A tryptophan set among aspartates and glutamates is the most distinctive residue of this site on the target, a phage protein. Facing it is a minibinder of 83 residues, built from four helices and a C-terminal tail.

Target sequence: MPEEKLIEPAEVVRDEHGYWYHPDIPDFDEDAEAWKAWLAVQGLTAVGWHMDSDLDSHPYWEDGEAHCLGWEPETPQAYNWFLLGIFDTDDGPYVQWATREVQL

Starting binder: SLARVLRVVLKVKRLVHRLMRERYPALVAENRANKGEPPSPAFRRARREVKAEAIERLIEEEGLSDAESAALRRYLRRRRPYF

Structure prediction before any mutation:
């Protein structure tokens, strides 16, 4: 299961709506504690932000289009971050990154 | 129908987006300035309040059935924890 094998960066192929989800991440549903425990087992630090933090406007907000095409979030600075996902949320599209290089 | 519920999901999100900017512009600006950090407790409270209102408003305006309203709430649940 997930805690027995450390996930690695995977090829990013965004779908027709611009979303992508790392194939080896378990479905945690709404269980924040399981997510935190899994990250600890993986030795991962995760960061992320919503599309709203990068863009002032987008068809998602302006025209009611359920996609994030045209949004190209940049990798965070420092360390070797890899993508965990670009996915829709109740707060709009969100990008999530991880690294094992953060000390403490 | 599923297509109708999905269209209403997006309308809820758009209404939340607009209301947050109208009612809590300072919280929105702070959250954007702190990109990559967890949202403040105040931002999260405001967001929850606005989302609850938007859901009820759209259920009424769209005339959603009880089944459609339940589906709407399911599609608005978070699938993975995030900030």
């Amino acid at each position: 299961m997930p805690e027995e094998k450390l996930i690695e960066p995977a090829e990013v192929v965004r779908d027709e709506h611009g979303y992508w989800y790392h194939p080896d991440i378990p479905d945690f549903d709404e269980d924040a504690e399981a997510w935190k425990a899994w990250l600890a087992v993986q030795g991962l630090t995760a960061v992320g932000w919503h599309m709203d933090s990068d863009l002032d406007s987008h068809p998602y907000w302006e025209d009611g289009e359920a996609h994030c095409l045209g949004w190209e979030p940049e990798t965070p600075q420092a360390y070797n971050w890899f993508l965990l996902g670009i996915f829709d949320t109740d707060d709009g599209p969100y990008v999530q990154w991880a690294t094992r290089e953060v000390q403490l | 129908s599923l297509a109708r519920v999905l269209r209403v999901v997006l309308k809820v999100k758009r209404l939340v987006h607009r209301l947050m900017r109208e009612r809590y512009p300072a919280l929105v600006a702070e959250n954007r300035a702190n990109k990559g950090e967890p949202p403040s407790p105040a931002f999260r409270r405001a967001r929850r309040e606005v989302k609850a209102e938007a859901i009820e408003r759209l259920i009424e305006e769209e005339g959603l059935s009880d089944a459609e309203s339940a589906a709407l709430r399911r599609y608005l649940r978070r699938r993975r924890p995030y900030f």

The structures here are computer models, and every effect on binding is predicted from them rather than measured. Each step mutates the running best, initially the starting binder, and is compared with it. Mutations carry forward only when the variant comes out ahead. Residues belong to the binder unless marked as the target's.

## Step 1: Position 35

What does Lys35Ile do in the loop after helix 2?

Prediction: The variant comes out behind. Lys35 rests against target Trp49 and Ser53 and forms a salt bridge with target Asp54. Isoleucine cannot supply that charge, a plausible cause, though the model cannot place this variant reliably.

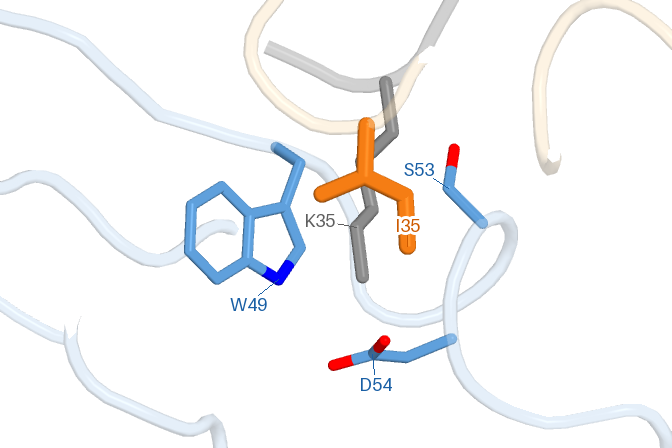
Lys35Ile beside target Trp49, Ser53 and Asp54, with the old side chain gray, the new one orange and target residues blue. Only one of the repeated predictions is pictured each time, with dashes for its possible hydrogen bonds; only those that persist from model to model count as bonds in the text.

## Step 2: Two tryptophans

How do His17Trp and Lys35Trp fare together?

Prediction: They fall far behind. His17, on helix 1, lies against target Trp61, while Lys35 pairs with target Asp54. Added bulk and lost charge may both hurt, but the new binding arrangement is too uncertain to interpret.

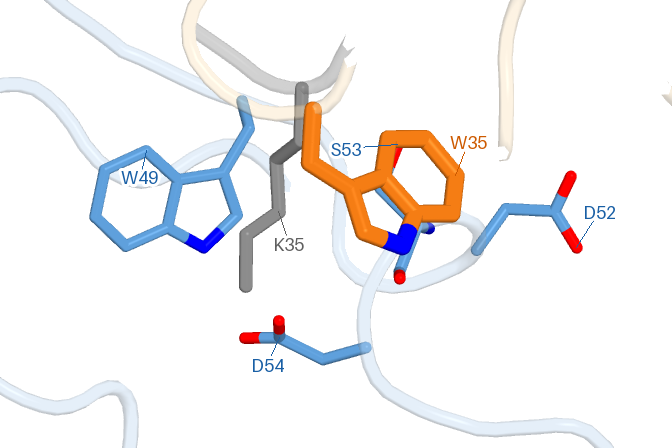
Lys35Trp, overlaid on the earlier design's pose, near target Trp49, Asp52, Ser53 and Asp54.

## Step 3: Loop and tail

What follows from Lys35Ala with Arg78Glu?

Prediction: This pair lands behind. Lys35 and the tail's Arg78 form salt bridges with target Asp54 and Asp90, respectively. Alanine removes one charge and glutamate reverses the other, which probably suits an acidic surface poorly. No dependable model shows where either settles.

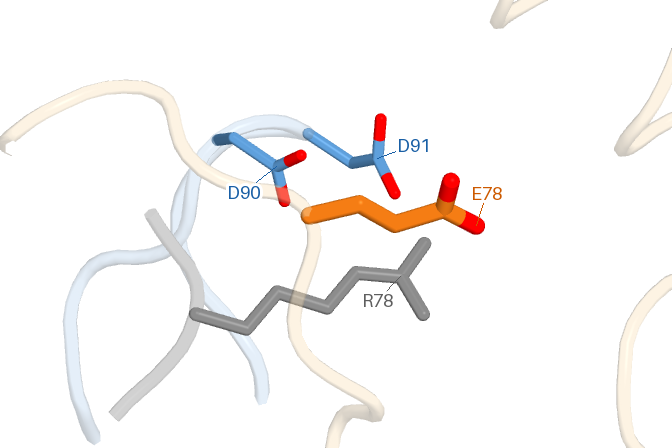
Arg78Glu, overlaid on the earlier design's pose, near target Asp90 and Asp91.

## Step 4: Position 79

Does Arg79His change the picture?

Prediction: The variant stays level. Arg79 makes a backbone-to-backbone hydrogen bond with target Asp29, whereas histidine only grazes target Asp29 and Glu30. The arginine side chain seems to contribute little at this point in the tail.

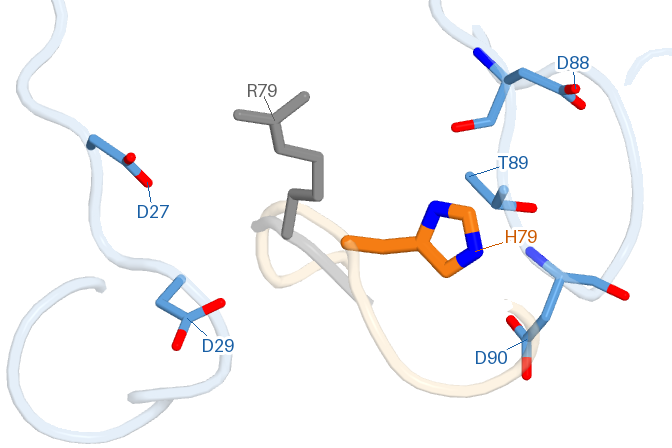
Arg79His with target Asp27, Asp29, Asp88, Thr89 and Asp90.

## Step 5: Two aromatic rings

What about Leu10Tyr combined with Arg79Phe?

Prediction: The result is roughly a tie. On helix 1, Leu10 nestles against target Tyr60, Gly64, Glu65 and Ala66; tyrosine keeps only the last. Phe79 trades the backbone bond to target Asp29 for contact with target Tyr21, and Arg14 loses a hydrogen bond. Gains and losses may cancel, or each may be small.

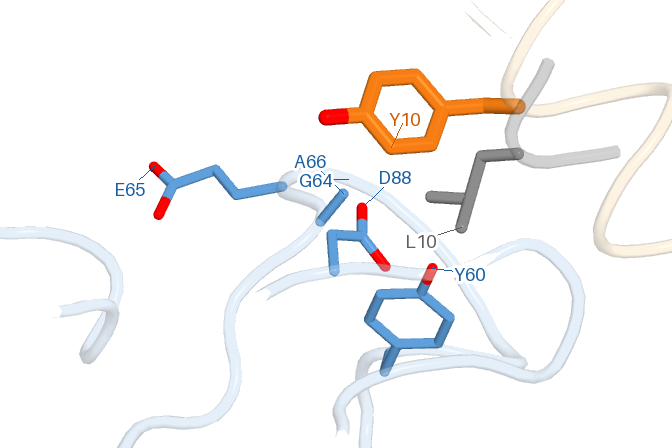
Leu10Tyr among target Tyr60, Gly64, Glu65 and Ala66.

## Step 6: Arginines on helix 1

How does the binder respond to Arg14His and Arg21Val?

Prediction: It holds about even. His14 retains arginine's contact with target Trp61 and the hydrogen bond to that residue's backbone, but lets go of target Glu62 and Gly64. Val21 gives up a salt bridge with target Asp52, suggesting that some charge pairs are dispensable.

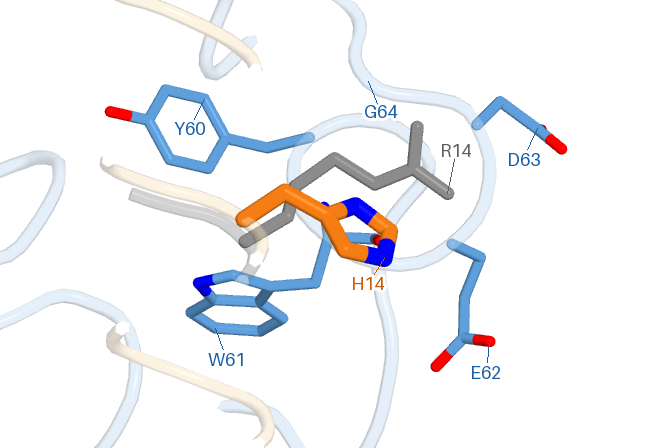
Arg14His along the target stretch from Tyr60 to Gly64.

## Step 7: Position 77

What happens with Arg77Gly at the end of helix 4?

Prediction: It comes out far ahead, and Gly77 joins the running best. Arg77 leans on target Glu30, while glycine has no lasting contact, so local contacts do not explain the gain. Glycine allows backbone angles that other residues resist, and may let the tail settle more comfortably. Elsewhere, Arg14 shifts a hydrogen bond from the backbone of target Trp61 to that of target Tyr60 and gains packing against target Glu62 and Asp63.

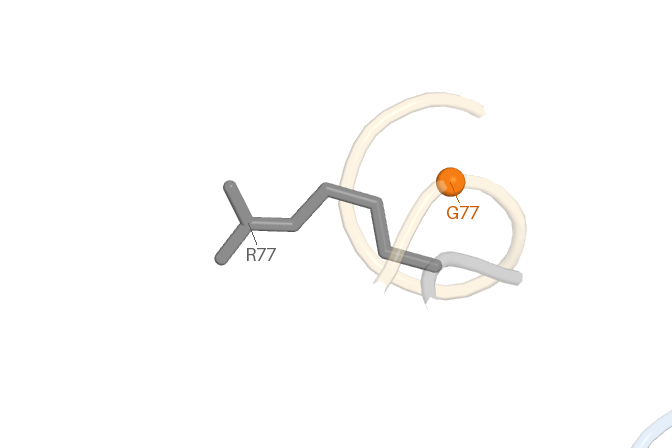
Arg77Gly, with the earlier binder overlaid on the variant's pose and no target residue near enough to draw.

## Step 8: Three smaller side chains

Where do Tyr75Val, Arg80Asn and Tyr82Ser leave the design?

Prediction: They leave it far behind. In the running best, Arg80 pairs with target Asp90, and Tyr82 lies against target Phe87, Thr89 and Tyr94. Asn80 loses the salt bridge, and Ser82 meets target Trp35 instead of that patch. Position 75 only brushes the target either way, so the two tail mutations are the likelier causes.

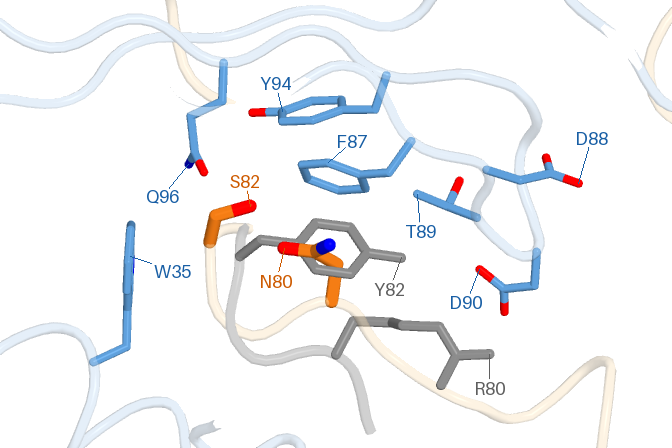
Tyr82Ser and Arg80Asn with target Trp35, Phe87, Thr89, Asp90, Tyr94 and Gln96.

## Step 9: Positions 17 and 80

What is the effect of His17Arg plus Arg80Tyr?

Prediction: The pair moves ahead, and both mutations carry forward. His17 hydrogen-bonds to target Asp52 and touches target Trp61. The longer, charged arginine keeps both partners, forming a salt bridge with the aspartate, and also reaches the backbone of target Asp56. Tyr80 replaces a salt bridge to target Asp90 with hydrogen bonds to its side chain and backbone, and lies against both it and target Thr89. Either mutation could supply the gain.

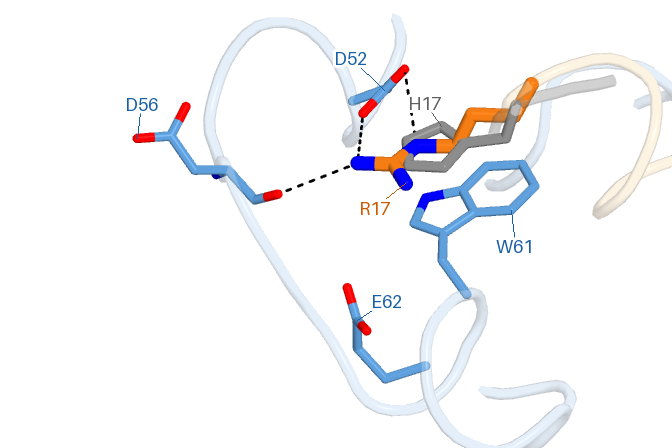
His17Arg with target Asp52, Asp56, Trp61 and Glu62.

## Step 10: Position 75

Does Tyr75Arg on helix 4 make a difference?

Prediction: The standing is essentially unchanged. Tyrosine and arginine alike just skim target Asp90, and no salt bridge forms. Simply placing a positive charge near an acidic residue appears insufficient.

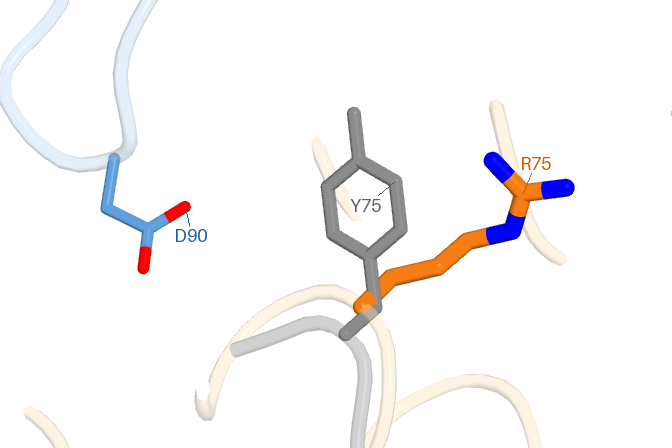
Tyr75Arg near target Asp90.

## Step 11: A ring in the loop

How does Lys35Phe fare on its own?

Prediction: It drops behind. Phenylalanine contacts target Trp49, Ser53 and Asp54, the same neighbors as lysine, but cannot form the salt bridge. Since packing survives, the missing charge is the likely cost, although Arg17 also loses its bond to the backbone of target Asp56.

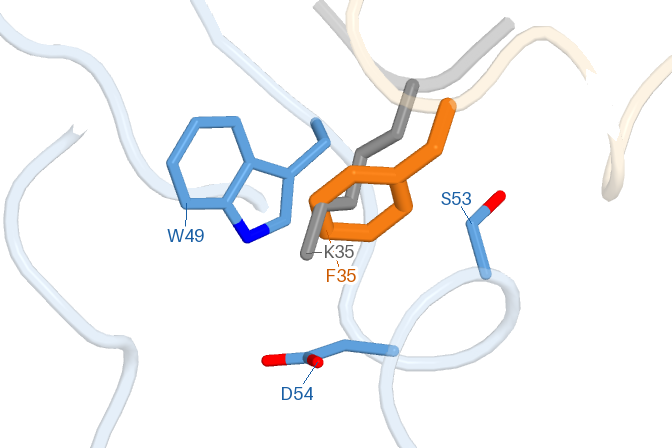
Lys35Phe with target Trp49, Ser53 and Asp54.

## Step 12: Three nonpolar replacements

What comes of Lys35Val, Tyr75Pro and Tyr82Ile?

Prediction: The trio finishes behind. Val35 keeps only target Trp49. Ile82 still meets target Phe87 and Tyr94 and adds target Thr89, but loses tyrosine's contacts with target Trp35 and Gln96. Pro75 remains at the interface's fringe, yet proline can distort a helix, and nearby Arg79 and Tyr80 lose hydrogen bonds. These possible costs cannot be separated.

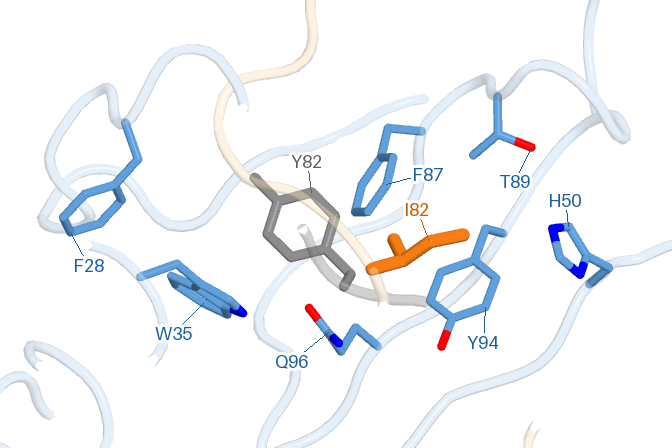
Tyr82Ile among target Trp35, Phe87, Thr89, Tyr94 and Gln96.

## Step 13: Positions 17 and 81

How do Arg17His and Pro81Tyr compare with the running best?

Prediction: They come out far behind. Histidine reduces the salt bridge with target Asp52 to a hydrogen bond and no longer reaches target Asp56. Pro81 fits against target Ala32 and Trp35, whereas tyrosine keeps only the tryptophan, adding a backbone hydrogen bond to it. Tyr80 and Phe83 also lose contacts, so proline's rigidity may help organize the tail.

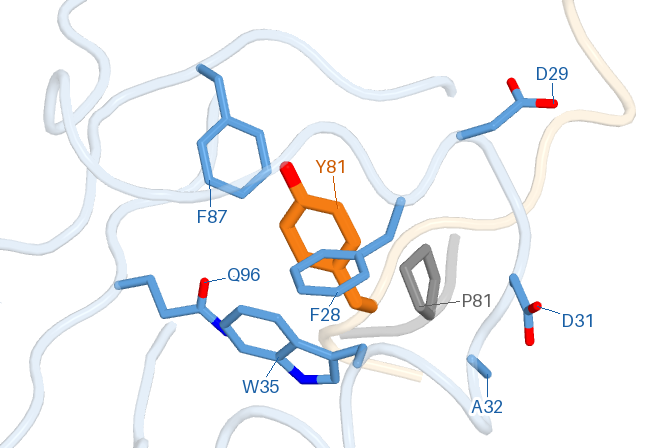
Pro81Tyr near target Phe28, Ala32, Trp35 and Phe87.

## Step 14: Positions 17 and 47

What if Arg17His comes with Arg47Lys instead?

Prediction: This variant ends up behind. His17 gives up the same interactions as before. On helix 3, Lys47 preserves the salt bridge with target Asp91 but lacks arginine's packing there and its hydrogen bond to the backbone of target Asp90. The mutation shared with step 13 suggests that Arg17 matters, though neither step isolates it.

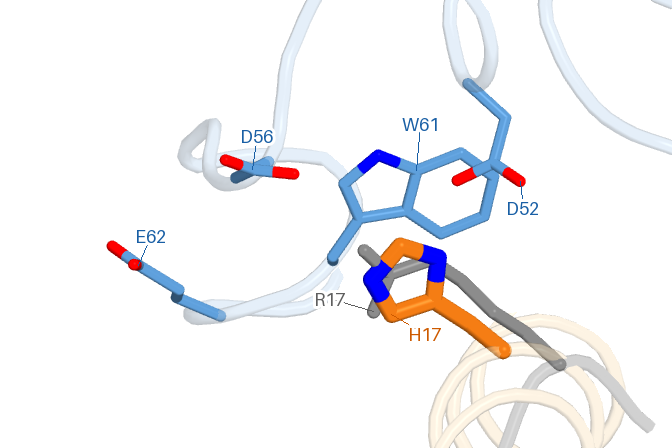
Arg17His with target Asp52, Asp56, Trp61 and Glu62.

## Step 15: Two helices and the tail

What do Val9Ala, Leu76Phe and Tyr82Gln do together?

Prediction: They come out ahead, and all three enter the running best. Position 9 has no stable contact with the target before or after. Phe76 presses against target Asp90, which leucine scarcely reaches, and Tyr75 now joins it there. Gln82 keeps tyrosine's contacts with target Trp35, Phe87 and Gln96, adding a backbone hydrogen bond to the last while losing target Tyr94. Lys51 also gains a salt bridge with target Asp91. A closer fit around this acidic loop may explain the gain, but no single mutation can claim it.

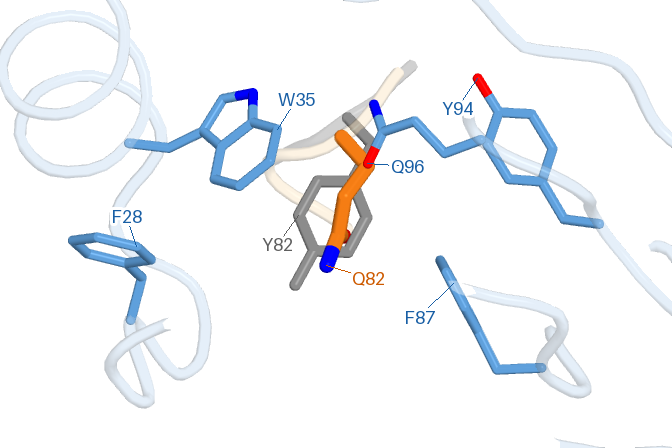
Tyr82Gln among target Phe28, Trp35, Phe87, Tyr94 and Gln96.

## Step 16: Positions 10 and 35

Where does Leu10Asn with Lys35Tyr stand?

Prediction: It stands far behind. Asn10 exchanges leucine's packing against target Tyr60, Gly64 and Ala66 for a hydrogen bond to the glycine's backbone. Tyr35 touches target Trp49 but loses target Ser53 and Asp54. Giving up a nonpolar contact and a charge pair together probably outweighs the new bonds, which include one from Gln82 to target Tyr21.

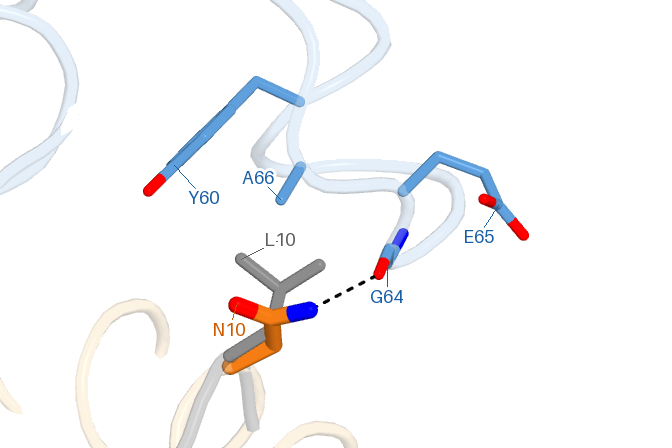
Leu10Asn with target Tyr60, Gly64, Glu65 and Ala66.

## Step 17: Three charged replacements

What results from Arg32Lys, Tyr75Glu and Tyr80Arg?

Prediction: The design falls behind. On helix 2, Lys32 keeps the salt bridge with target Asp56 but loses arginine's bonds to the backbone of target Asp52 and Leu55. Glu75 and Arg80 both forfeit tyrosine's packing against target Asp90, which glutamate may also repel. Arg78 and Arg79 lose bonds to target Asp29 and Glu30, hinting at a wider disturbance of the tail.

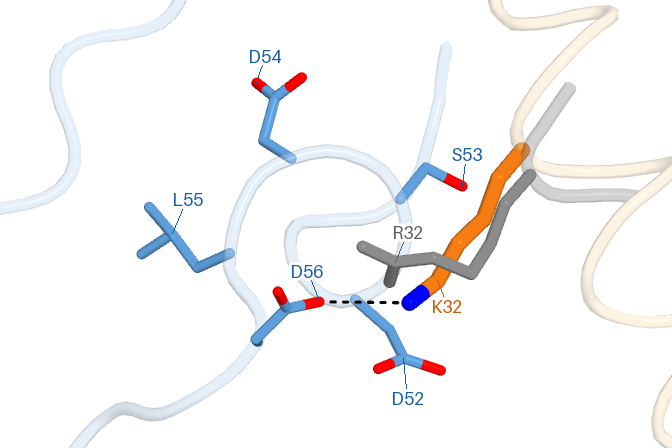
Arg32Lys along the target stretch from Asp52 to Asp56.

## Step 18: Positions 32, 37 and 82

How does Arg32Lys fare alongside Glu37Gln and Gln82Tyr?

Prediction: The variant runs level. Lys32 sheds the same hydrogen bonds, position 37 stays out of steady contact, and Tyr82 regains target Tyr94 while dropping the backbone bond to target Gln96. Unless effects cancel, this points to positions 75 and 80 for the loss in step 17, and away from Gln82 for the gain in step 15.

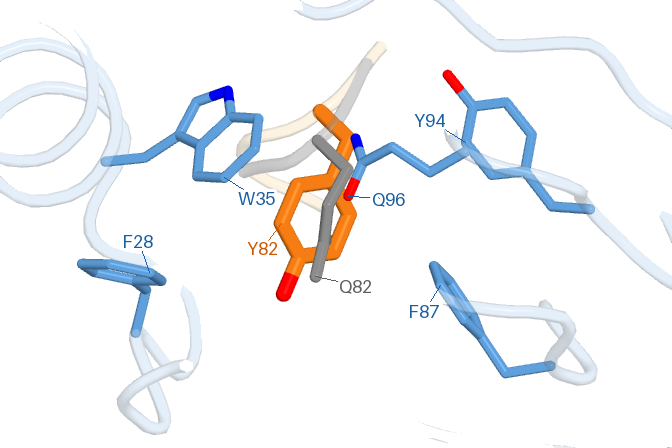
Gln82Tyr among target Phe28, Trp35, Phe87, Tyr94 and Gln96.

## Step 19: Position 21

What does Arg21Met do by itself?

Prediction: Neither design pulls ahead. Methionine abandons the salt bridge with target Asp52 and finds no regular partner. Arg17 already pairs with that aspartate, and Arg32 now does too, which may cover the loss. Valine at this position is also tolerated in step 6.

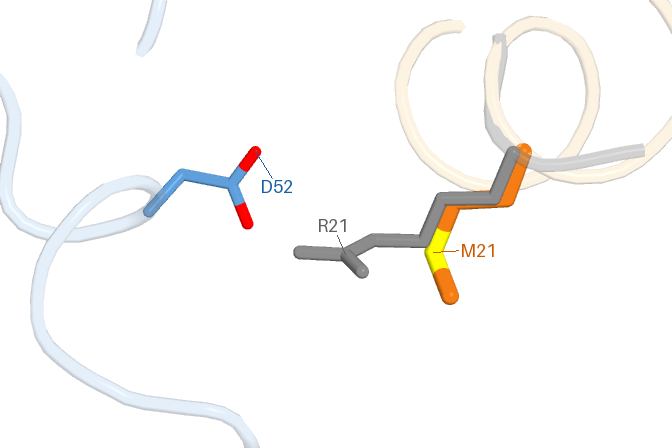
Arg21Met near target Asp52.

## The overall best

The design from step 15 is the overall best, far ahead of the start in the prediction and with a confidently modelled interface. It carries Val9Ala, His17Arg, Leu76Phe, Arg77Gly, Arg80Tyr and Tyr82Gln.

Final binder: SLARVLRVALKVKRLVRRLMRERYPALVAENRANKGEPPSPAFRRARREVKAEAIERLIEEEGLSDAESAALRRYFGRRYPQF

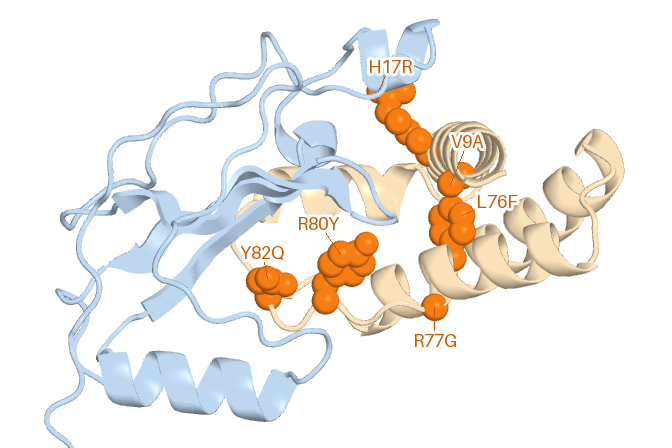
The whole final complex, with the target pale blue, the binder pale orange and side chains that differ from the start as orange spheres.

## What does this target want from a binder?

The predictions favor long, positive side chains placed to meet particular aspartates. The clearest case is Lys35 with target Asp54: every variant that replaces it with an uncharged residue comes out behind. Arg17 appears preferable to histidine beside target Asp52 and Trp61. Lys13, Arg32, Arg47 and Lys51 extend the modelled network to target Asp56, Asp88, Asp90 and Asp91, though none is tested alone. Charge seems optional at positions 21 and 79, while position 10 accepts leucine or tyrosine for packing.

Toward the C-terminus, the predictions favor shape and fit. Glycine at position 77 gives the only large gain from a single mutation, despite having no steady contact. The best design sets aromatic rings at positions 75, 76 and 80 around target Asp90, with Pro81 against target Trp35 and Gln82 on the aromatic patch around target Phe87, where tyrosine seems to serve equally well.

The main change to avoid is removing the charge at position 35. On the less direct evidence of combined mutations, the predictions also disfavor asparagine at position 10, glutamate at 75 or 78, proline within helix 4, serine at 82, and the loss of Tyr80 or Pro81.